# Reading a nanobody interface on a Rhodococcus HNH protein

Target, a Rhodococcus protein with an HNH endonuclease signature motif: MTRISTVEDRFFDKLSESSTGCWRWIARRDRDGYGQFRVNRRTVVAHRWAYEFLVGEIPEGLVLDHLCRERSCVNPFHLDPVTVAENVRRAQRPDLLTHCANRHPWTPESLYLPPRGGRVCRLCNRRRRGRQAAPS

Starting nanobody: QVQLVESGGGLVRPGGSLRLSCAASGSIISNYDVGWYRQAPGKQRELVARITMYGGIEYADSVKGRFTISRDNAKNAVYLQMNSLKPEDTAVYYCNAIYLGSPGERYWGQGTQVTVSS

Co-folded model of the target and the binder:
């Protein structure tokens, strides 16, 4: 069978999976360590392209937090769209790959994957929603 | 290891409809991003529609409003409903699955021919 080559085939050819589950970009990176990917004669940021292709649109005003803290990682499970304020708060939690922000482990019962991407903890989300209703 | 089998292709007149099926075995299809691609003779393969494991859906501009992708977890399958078919939709249609947990787990079906002709 003749191999069918797509943009995503070129994308997957430019990464190497690490023992921690990161998809490390092994092609050209910018000076900040982020991967660069060429699509339709344009250079795009590889992890943003990967997220939009494999998960969905990045909501306006949000940034992608690398939960693994590896700038060259393009694994969408290691990327979470968050506000800048939340990104700063999360810098103190290296365990977010395995647990939510309130230390509930990601399990089939706790993990919800909304259509717009990211991760929602069903246990944390219910309690957080109650707290947010209080503070005014 | 997921195995994908496409079905539902065939010959149809312009304006007609077909429903393609991508049946999965060996793994649960809802754990994958699934897409329909097509390749006409002499042309590059192009994305037609995708449904992510998050439930996000994307269509190529050329098929928006005419094609609908859906997933049926009970039947472990993904479907492409193709309405208002045009001769330019003639192609081999391929199902593709990408496992987000491992970049080496990308799978293709064998393809199903769709021919739109008077």
């Amino acid at each position: 069978m003749t191999r069918i080559s797509t943009v995503e085939d070129r994308f997957f050819d430019k990464l190497s999976e690490s023992s921690t589950g990161c998809w490390r970009w092994i092609a050209r990176r910018d000076r900040d360590g982020y991967g660069q990917f060429r699509v339709n004669r344009r250079t795009v940021v590889a992890h943003r392209w990967a997220y939009e292709f494999l998960v969905g649109e990045i909501p306006e005003g949000l940034v992608l937090d690398h939960l693994c803290r590896e700038r060259s990682c393009v694994n969408p499970f290691h990327l979470d769209p968050v506000t800048v304020a939340e990104n700063v708060r999360r810098a103190q939690r290296p365990d977010l790959l395995t647990h939510c922000a309130n230390r509930h482990p990601w399990t089939p019962e706790s993990l919800y994957l909304p259509p717009r991407g990211g991760r929602v903890c069903r246990l944390c989300n219910r309690r957080r929603r109650g707290r947010q209703a209080a503070p005014s | 290891q997921v195995q994908l089998v496409e079905s539902g292709g065939g010959l149809v007149r312009p304006g007609g409809s077909l429903r393609l099926s991508c049946a999965a075995s060996g793994s649960i299809i809802s754990n994958y991003d699934v897409g329909w691609y097509r390749q006409a003779p002499g042309k590059q393969r192009e994305l037609v529609a995708r449904i992510t494991m998050y439930g996000g859906i994307e269509y190529a501009d050329s098929v928006k409003g005419r094609f609908t992708i859906s997933r049926d977890n009970a039947k472990n399958a993904v479907y492409l409903q193709m309405n208002s078919l045009k001769p330019e939709d003639t192609a081999v249609y391929y199902c593709n699955a990408i496992y987000l947990g491992s970049p080496g787990e990308r799978y293709w079906g064998q393809g199903t021919q769709v021919t739109v002709s008077s």

The site considered here combines target helices (including Asp9, Phe12 and Glu52 to Val55), strands (Leu15, Glu17, Trp23) and loops (including Phe77 and Pro108). Both chains are numbered sequentially, without an antibody scheme.

All structures and outcomes here are computed, not measured. Mutations are always in the nanobody, and each mutant is built on and compared with the reference, the best design so far. The first reference is the starting nanobody, which has no reliable predicted placement on the target.

## 1. Leu100Tyr + Gly101Tyr

Problem: Neither CDR3 residue has known contacts. How does making both tyrosine affect the binder?

Solution: It probably underperforms the reference. The placement stays uncertain, so contacts cannot explain why.

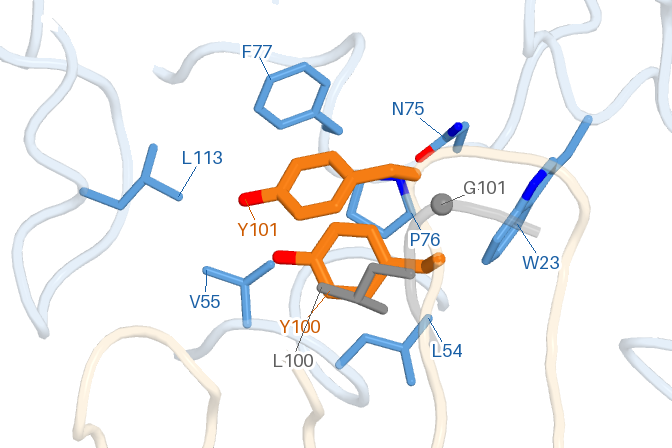
Leu100Tyr + Gly101Tyr near target Trp23, Leu54 and Phe77, with old side chains gray, new ones orange and target residues blue. The close-ups each come from a single predicted structure, whose polar contacts are dashed; some don't hold up in repeat predictions, and the text doesn't count them.

## 2. Tyr54Asp

Problem: Tyr54 in CDR2 has no established partner. Is binding preserved, improved or reduced with a small acid here?

Solution: Predicted binding is reduced. The mutant also lacks a dependable pose, leaving the cause open.

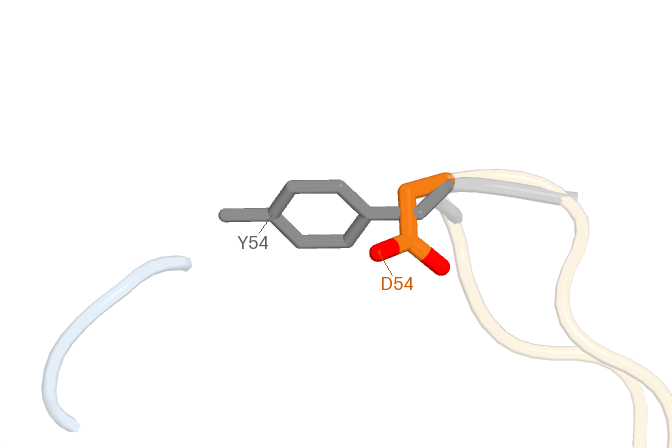
Tyr54Asp, with the old binder laid onto the new pose and no target residue close enough to draw.

## 3. Arg50Met + Tyr54Phe

Problem: These mutations remove a charge and a hydroxyl from CDR2, whose contacts are unknown. What is the impact on binding strength?

Solution: Predicted strength decreases. No trustworthy pose emerges, and neither mutation can be singled out.

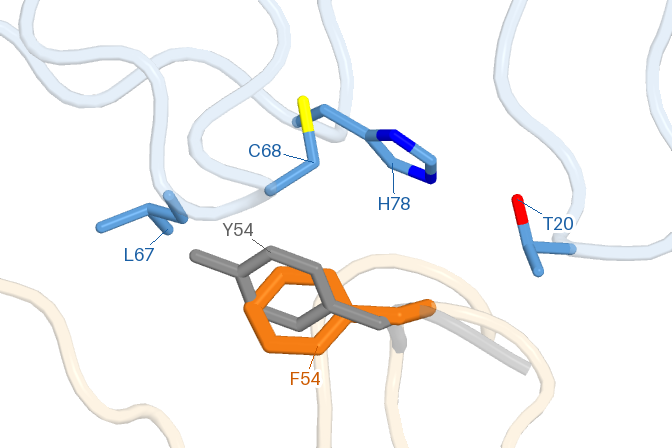
Tyr54Phe near target Thr20, Leu67, Cys68 and His78, with the old binder laid onto the new pose.

## 4. Asp33Asn

Problem: Asp33 in CDR1 has no defined contacts. How does its neutral amide counterpart compare?

Solution: It probably outperforms the reference by a wide margin, and becomes the new reference. The nanobody now docks convincingly, with Asn33 hydrogen-bonded to the backbone of target Leu54. A likely reason is that an amide can donate a hydrogen bond to a backbone carbonyl, which a charged carboxylate cannot.

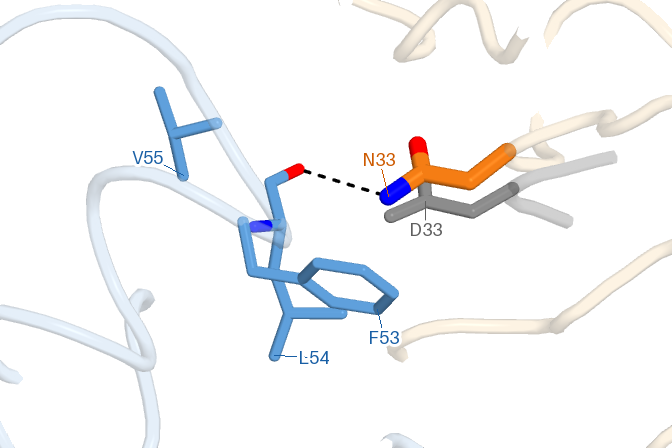
Asp33Asn beside target Phe53, Leu54 and Val55.

## 5. Pro103Ser

Problem: Pro103 in CDR3 rests against target Phe12, Leu15, Glu17 and Trp23. Is binding preserved, improved or reduced with serine?

Solution: Predicted binding is greatly reduced, and the pose becomes unreliable. Small, polar serine probably covers this largely hydrophobic patch poorly.

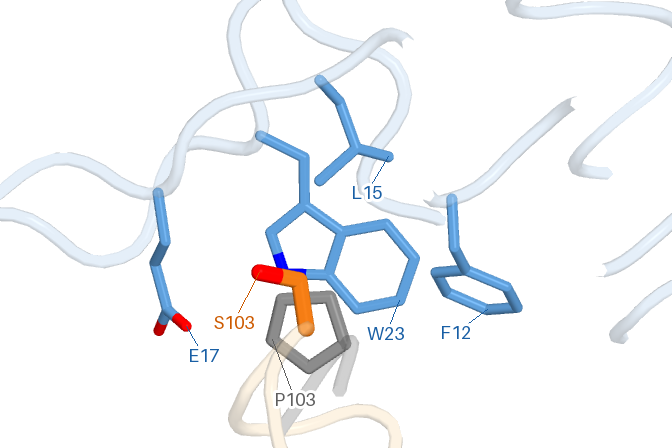
Pro103Ser with target Phe12, Leu15, Glu17 and Trp23.

## 6. Tyr54Phe + Pro103Val

Problem: Tyr54 lies against target Val55, Phe77, Leu111 and Leu113, hydrogen-bonding to the Leu111 backbone. Pro103 covers the Trp23 patch. What do phenylalanine and valine do to binding strength?

Solution: Predicted strength increases, and both are carried forward. Phe54 keeps the packing without the hydrogen bond. Val103 leaves target Phe12 but retains its other partners and adds a backbone hydrogen bond to target Glu17, plausibly through the NH that proline lacks. Either mutation could account for the gain.

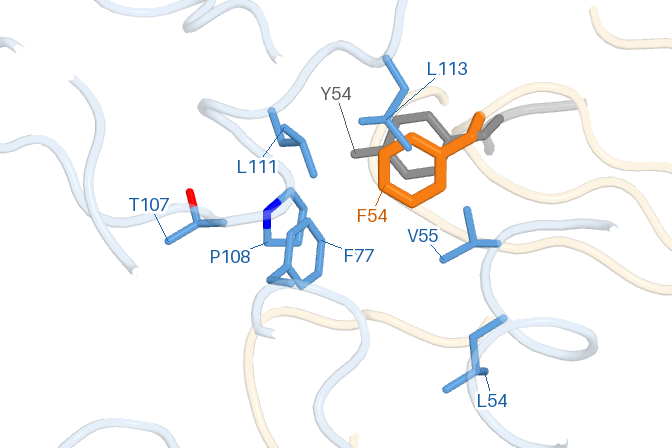
Tyr54Phe among target Val55, Phe77, Leu111 and Leu113.

## 7. Ile98Glu + Ser102Thr

Problem: In CDR3, Ile98 contacts target Phe12, while Ser102 grazes target Glu17 and Trp23. How does this mutant compare?

Solution: It probably falls far below the reference, with no credible docking. Putting a charge against an aromatic face is the likelier cause, though Thr102 is not tested alone.

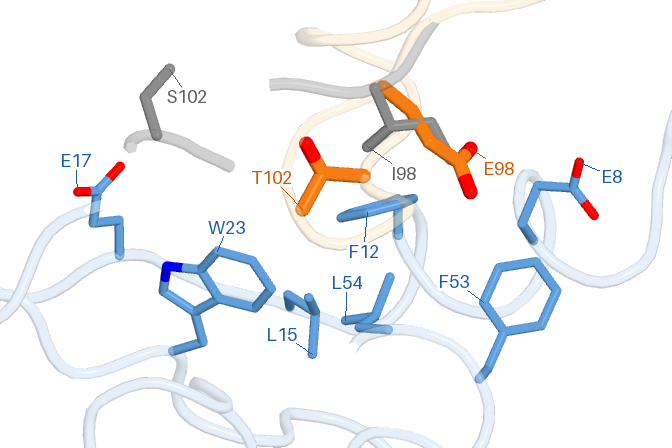
Ile98Glu + Ser102Thr laid onto the earlier pose, near target Phe12, Glu17 and Trp23.

## 8. Arg50Gly + Ile98Val

Problem: Arg50 leans on target Phe53 and hydrogen-bonds to its backbone; Ile98 meets target Phe12. Is binding preserved, improved or reduced when both shrink?

Solution: Predicted binding is sharply reduced, and the placement turns uncertain. Glycine removes the hydrogen-bonding side chain and valine shortens the reach toward Phe12, so both may contribute.

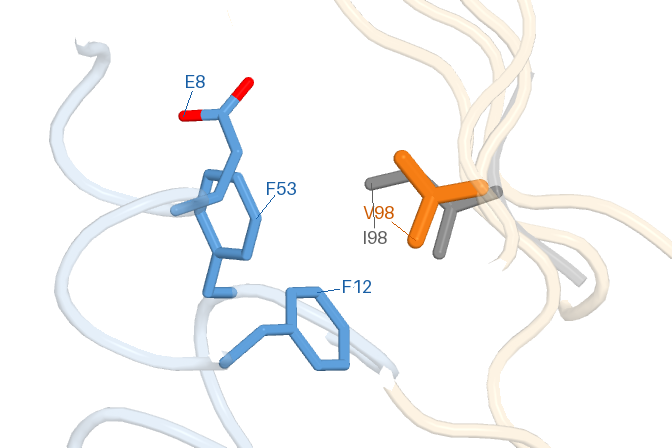
Ile98Val laid onto the earlier pose, near target Glu8, Phe12 and Phe53.

## 9. Asn33Asp + Phe54Tyr

Problem: Asn33 bonds to the target Leu54 backbone, and Phe54 nestles among target Val55, Phe77, Leu111 and Leu113. What is the impact of restoring the starting residues?

Solution: Predicted strength drops steeply. The pose shifts: Asp33 only brushes target Leu54, Tyr54 trades target Phe77 and Leu111 for Gly117, and binder Asn31, Met53 and Tyr99 all leave target Pro108. Aspartate is the main suspect, since mutant 4 docks well with Tyr54.

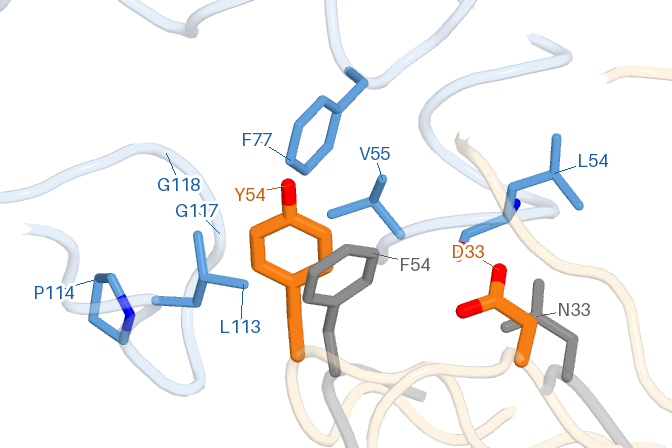
Asn33Asp + Phe54Tyr near target Leu54, Val55, Leu113 and Gly117.

## 10. Asn31Asp + Arg50Tyr

Problem: Asn31 in CDR1 touches target Pro108, and Arg50 bonds to the target Phe53 backbone. How does this pair affect the binder?

Solution: It probably does much worse than the reference. Asp31 has no stable partner, and Tyr50 meets Phe53 without the hydrogen bond. Binder Ile98 gains target Phe53, but contacts with target Ile4, Pro108 and Leu111 are lost. The missing bond may matter, as may an acid near target Glu109.

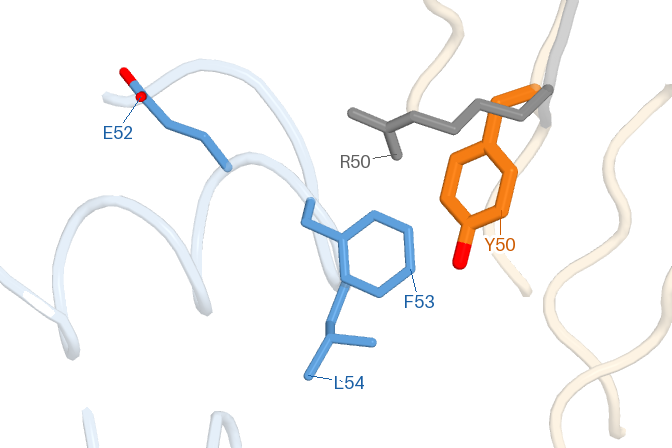
Arg50Tyr beside target Glu52, Phe53 and Leu54.

## 11. Gly56Ser

Problem: Binder Gly56 in CDR2 skims target Val55. Is binding preserved, improved or reduced with serine?

Solution: Predicted binding is roughly preserved, and the reference stays. Ser56 only lightly touches target Val55, Gly56 and Glu57, suggesting a peripheral position with room for a small side chain.

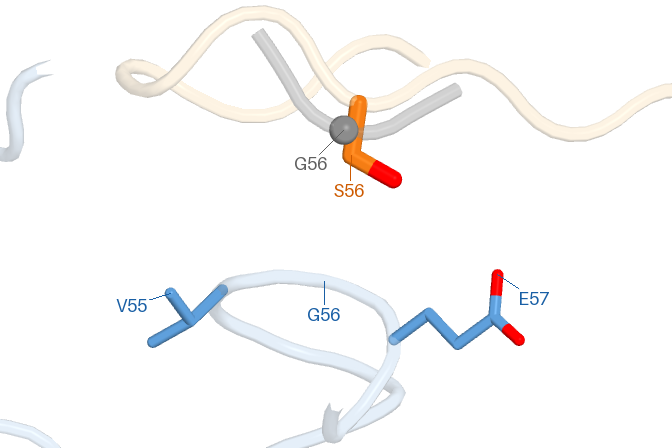
Gly56Ser near target Val55, Gly56 and Glu57.

## 12. Arg50Thr

Problem: Arg50 engages both the surface and backbone of target Phe53. What does threonine alone do to binding strength?

Solution: Predicted strength decreases greatly, and no reliable pose remains. This isolates position 50 as important; threonine's short, branched side chain probably cannot reach the target backbone.

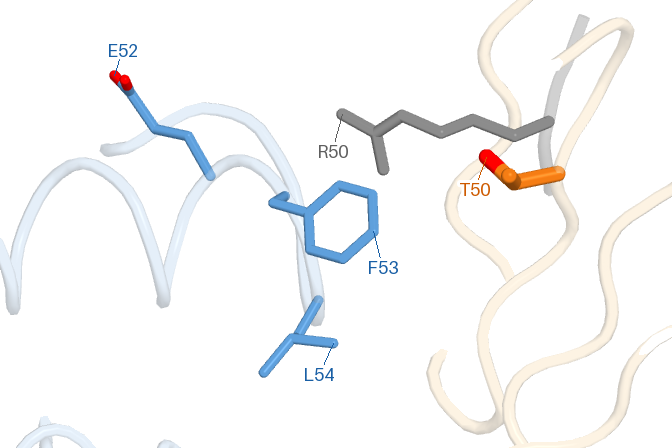
Arg50Thr with target Glu52, Phe53 and Leu54.

## 13. Glu58Lys + Ser102Arg

Problem: Glu58 in CDR2 has no lasting target contact, and Ser102 grazes target Glu17 and Trp23. How do two basic residues compare?

Solution: The mutant probably outperforms the reference, and replaces it. Lys58 remains free and Arg102 marginal. Elsewhere, binder Arg50 adds a hydrogen bond to the target Glu52 backbone, and Gln44 takes over from Arg45 against target Ile4. The mutated residues' contacts do not explain the gain, although added positive charge may suit a site rich in acids.

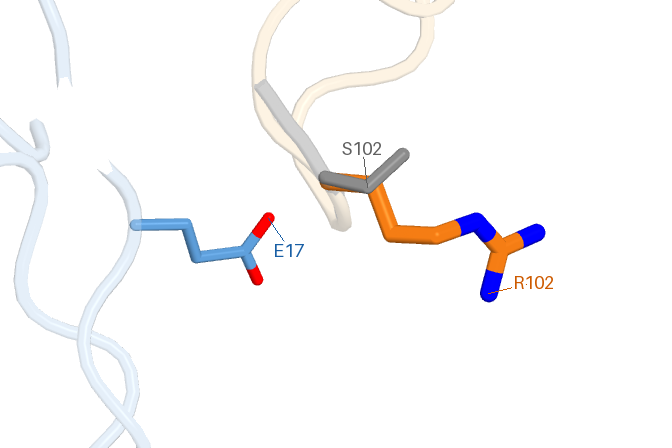
Ser102Arg near target Glu17.

## 14. Asn31Trp + Arg102Val

Problem: Asn31 now hydrogen-bonds to target Arg122, while Arg102 brushes target Glu17 and Trp23. Is binding preserved, improved or reduced with hydrophobic replacements?

Solution: Predicted binding is reduced. Trp31 settles against target Glu109 instead, Val102 makes no consistent contact, and binder Val103 loses its backbone bond to target Glu17. Lost hydrogen bonds and lost charge are both plausible causes.

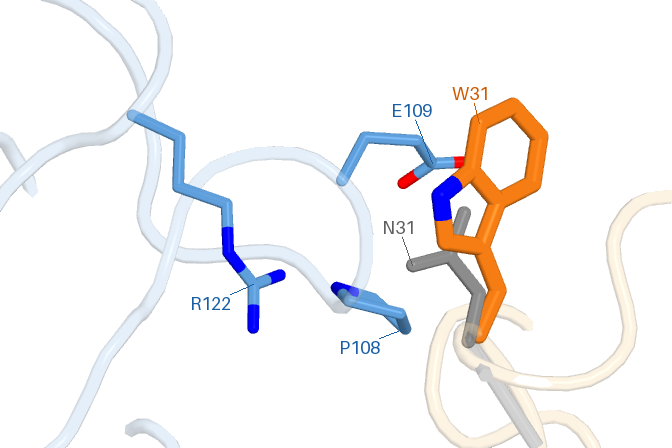
Asn31Trp among target Pro108, Glu109 and Arg122.

## 15. Arg50Asn

Problem: Arg50 bonds to the backbone of target Glu52 and Phe53. What is the impact of asparagine?

Solution: Predicted strength is essentially unaffected, and Arg50 is retained. Asn50 keeps the Phe53 bond, while binder Leu47 gains contact with target Glu8 and Ile98 with target Phe53. Given the other substitutions here, reaching that backbone with a hydrogen-bond donor appears more important than charge.

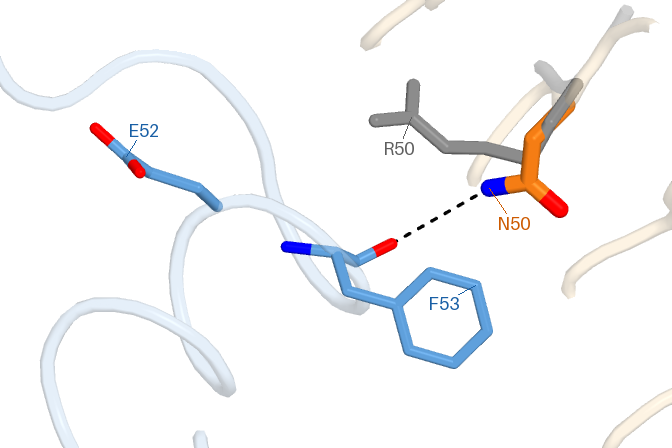
Arg50Asn beside target Glu52 and Phe53.

## 16. Gly101Ala + Arg106Tyr

Problem: In CDR3, Gly101 lightly touches target Glu17 and Pro108, and Arg106 forms a salt bridge with target Asp9 while lying on Phe12. How does this mutant compare?

Solution: It probably trails the reference by far. Tyr106 keeps Phe12 but offers Asp9 only a neutral hydrogen bond, and Ala101 has no stable contact. Binder Tyr99 stops packing against target Glu109, though Ile98 gains target Phe53. The lost salt bridge is a likely cost, but alanine may also restrict the loop.

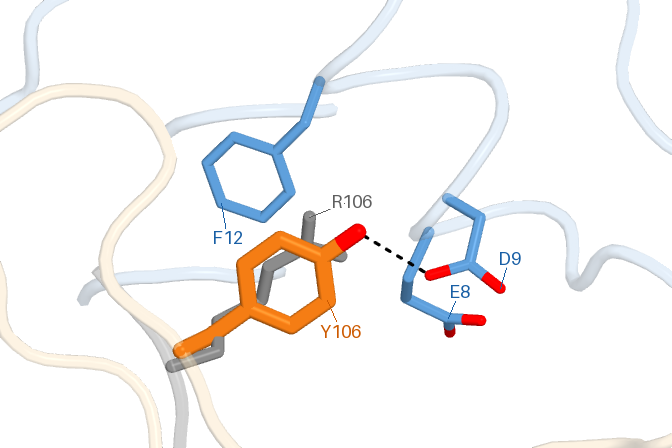
Arg106Tyr with target Glu8, Asp9 and Phe12.

## 17. Asn31Phe + Val103Met

Problem: Asn31 bonds to target Arg122, and Val103 covers target Leu15, Glu17 and Trp23, with a backbone bond to Glu17. Is binding preserved, improved or reduced?

Solution: Predicted binding is about preserved, so the reference stands. Phe31 lies against target Pro108 and Glu109, Met103 extends its patch to target Ser16, and binder Leu100 gains target Pro76. Extra packing may offset the lost hydrogen bonds.

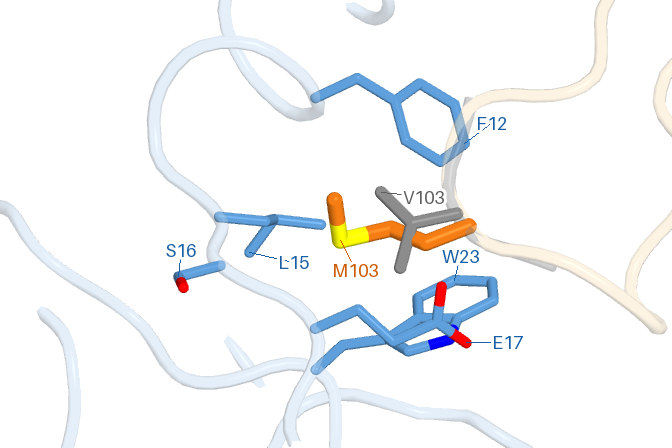
Val103Met with target Phe12, Leu15, Ser16, Glu17 and Trp23.

## The best design

Mutant 13 is the overall best, carrying Asp33Asn + Tyr54Phe + Glu58Lys + Ser102Arg + Pro103Val. It is predicted to bind far better than the start, with a confidently modelled interface.

Final sequence: QVQLVESGGGLVRPGGSLRLSCAASGSIISNYNVGWYRQAPGKQRELVARITMFGGIKYADSVKGRFTISRDNAKNAVYLQMNSLKPEDTAVYYCNAIYLGRVGERYWGQGTQVTVSS

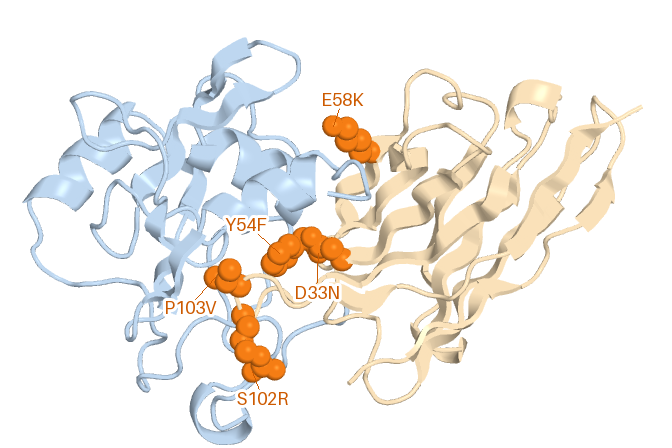
The final complex, with the target pale blue, the binder pale orange and side chains that differ from the start as orange spheres.

## What the target wants

The predictions favor hydrogen-bond donors facing the target backbone from Glu52 to Leu54: asparagine at binder position 33, and arginine or asparagine at 50. These are the clearest requirements, each supported by single mutations.

Around them, the models favor hydrophobic packing: an aromatic at binder 54 against target Val55, Phe77, Leu111 and Leu113; isoleucine at 98 against target Phe12; and valine, or possibly methionine, at 103 against target Leu15 and Trp23. Binder Arg106 complements target Asp9, and basic residues at 58 and 102 help as a pair. Binder Tyr37, Thr52, Met53, Tyr99 and Leu100 also line the interface, though none is tested alone.

The predictions argue against aspartate at 33, threonine at 50 and serine at 103. Paired mutations also suggest avoiding glycine or tyrosine at 50, acids at 31 or 98, and loss of the charge at 106.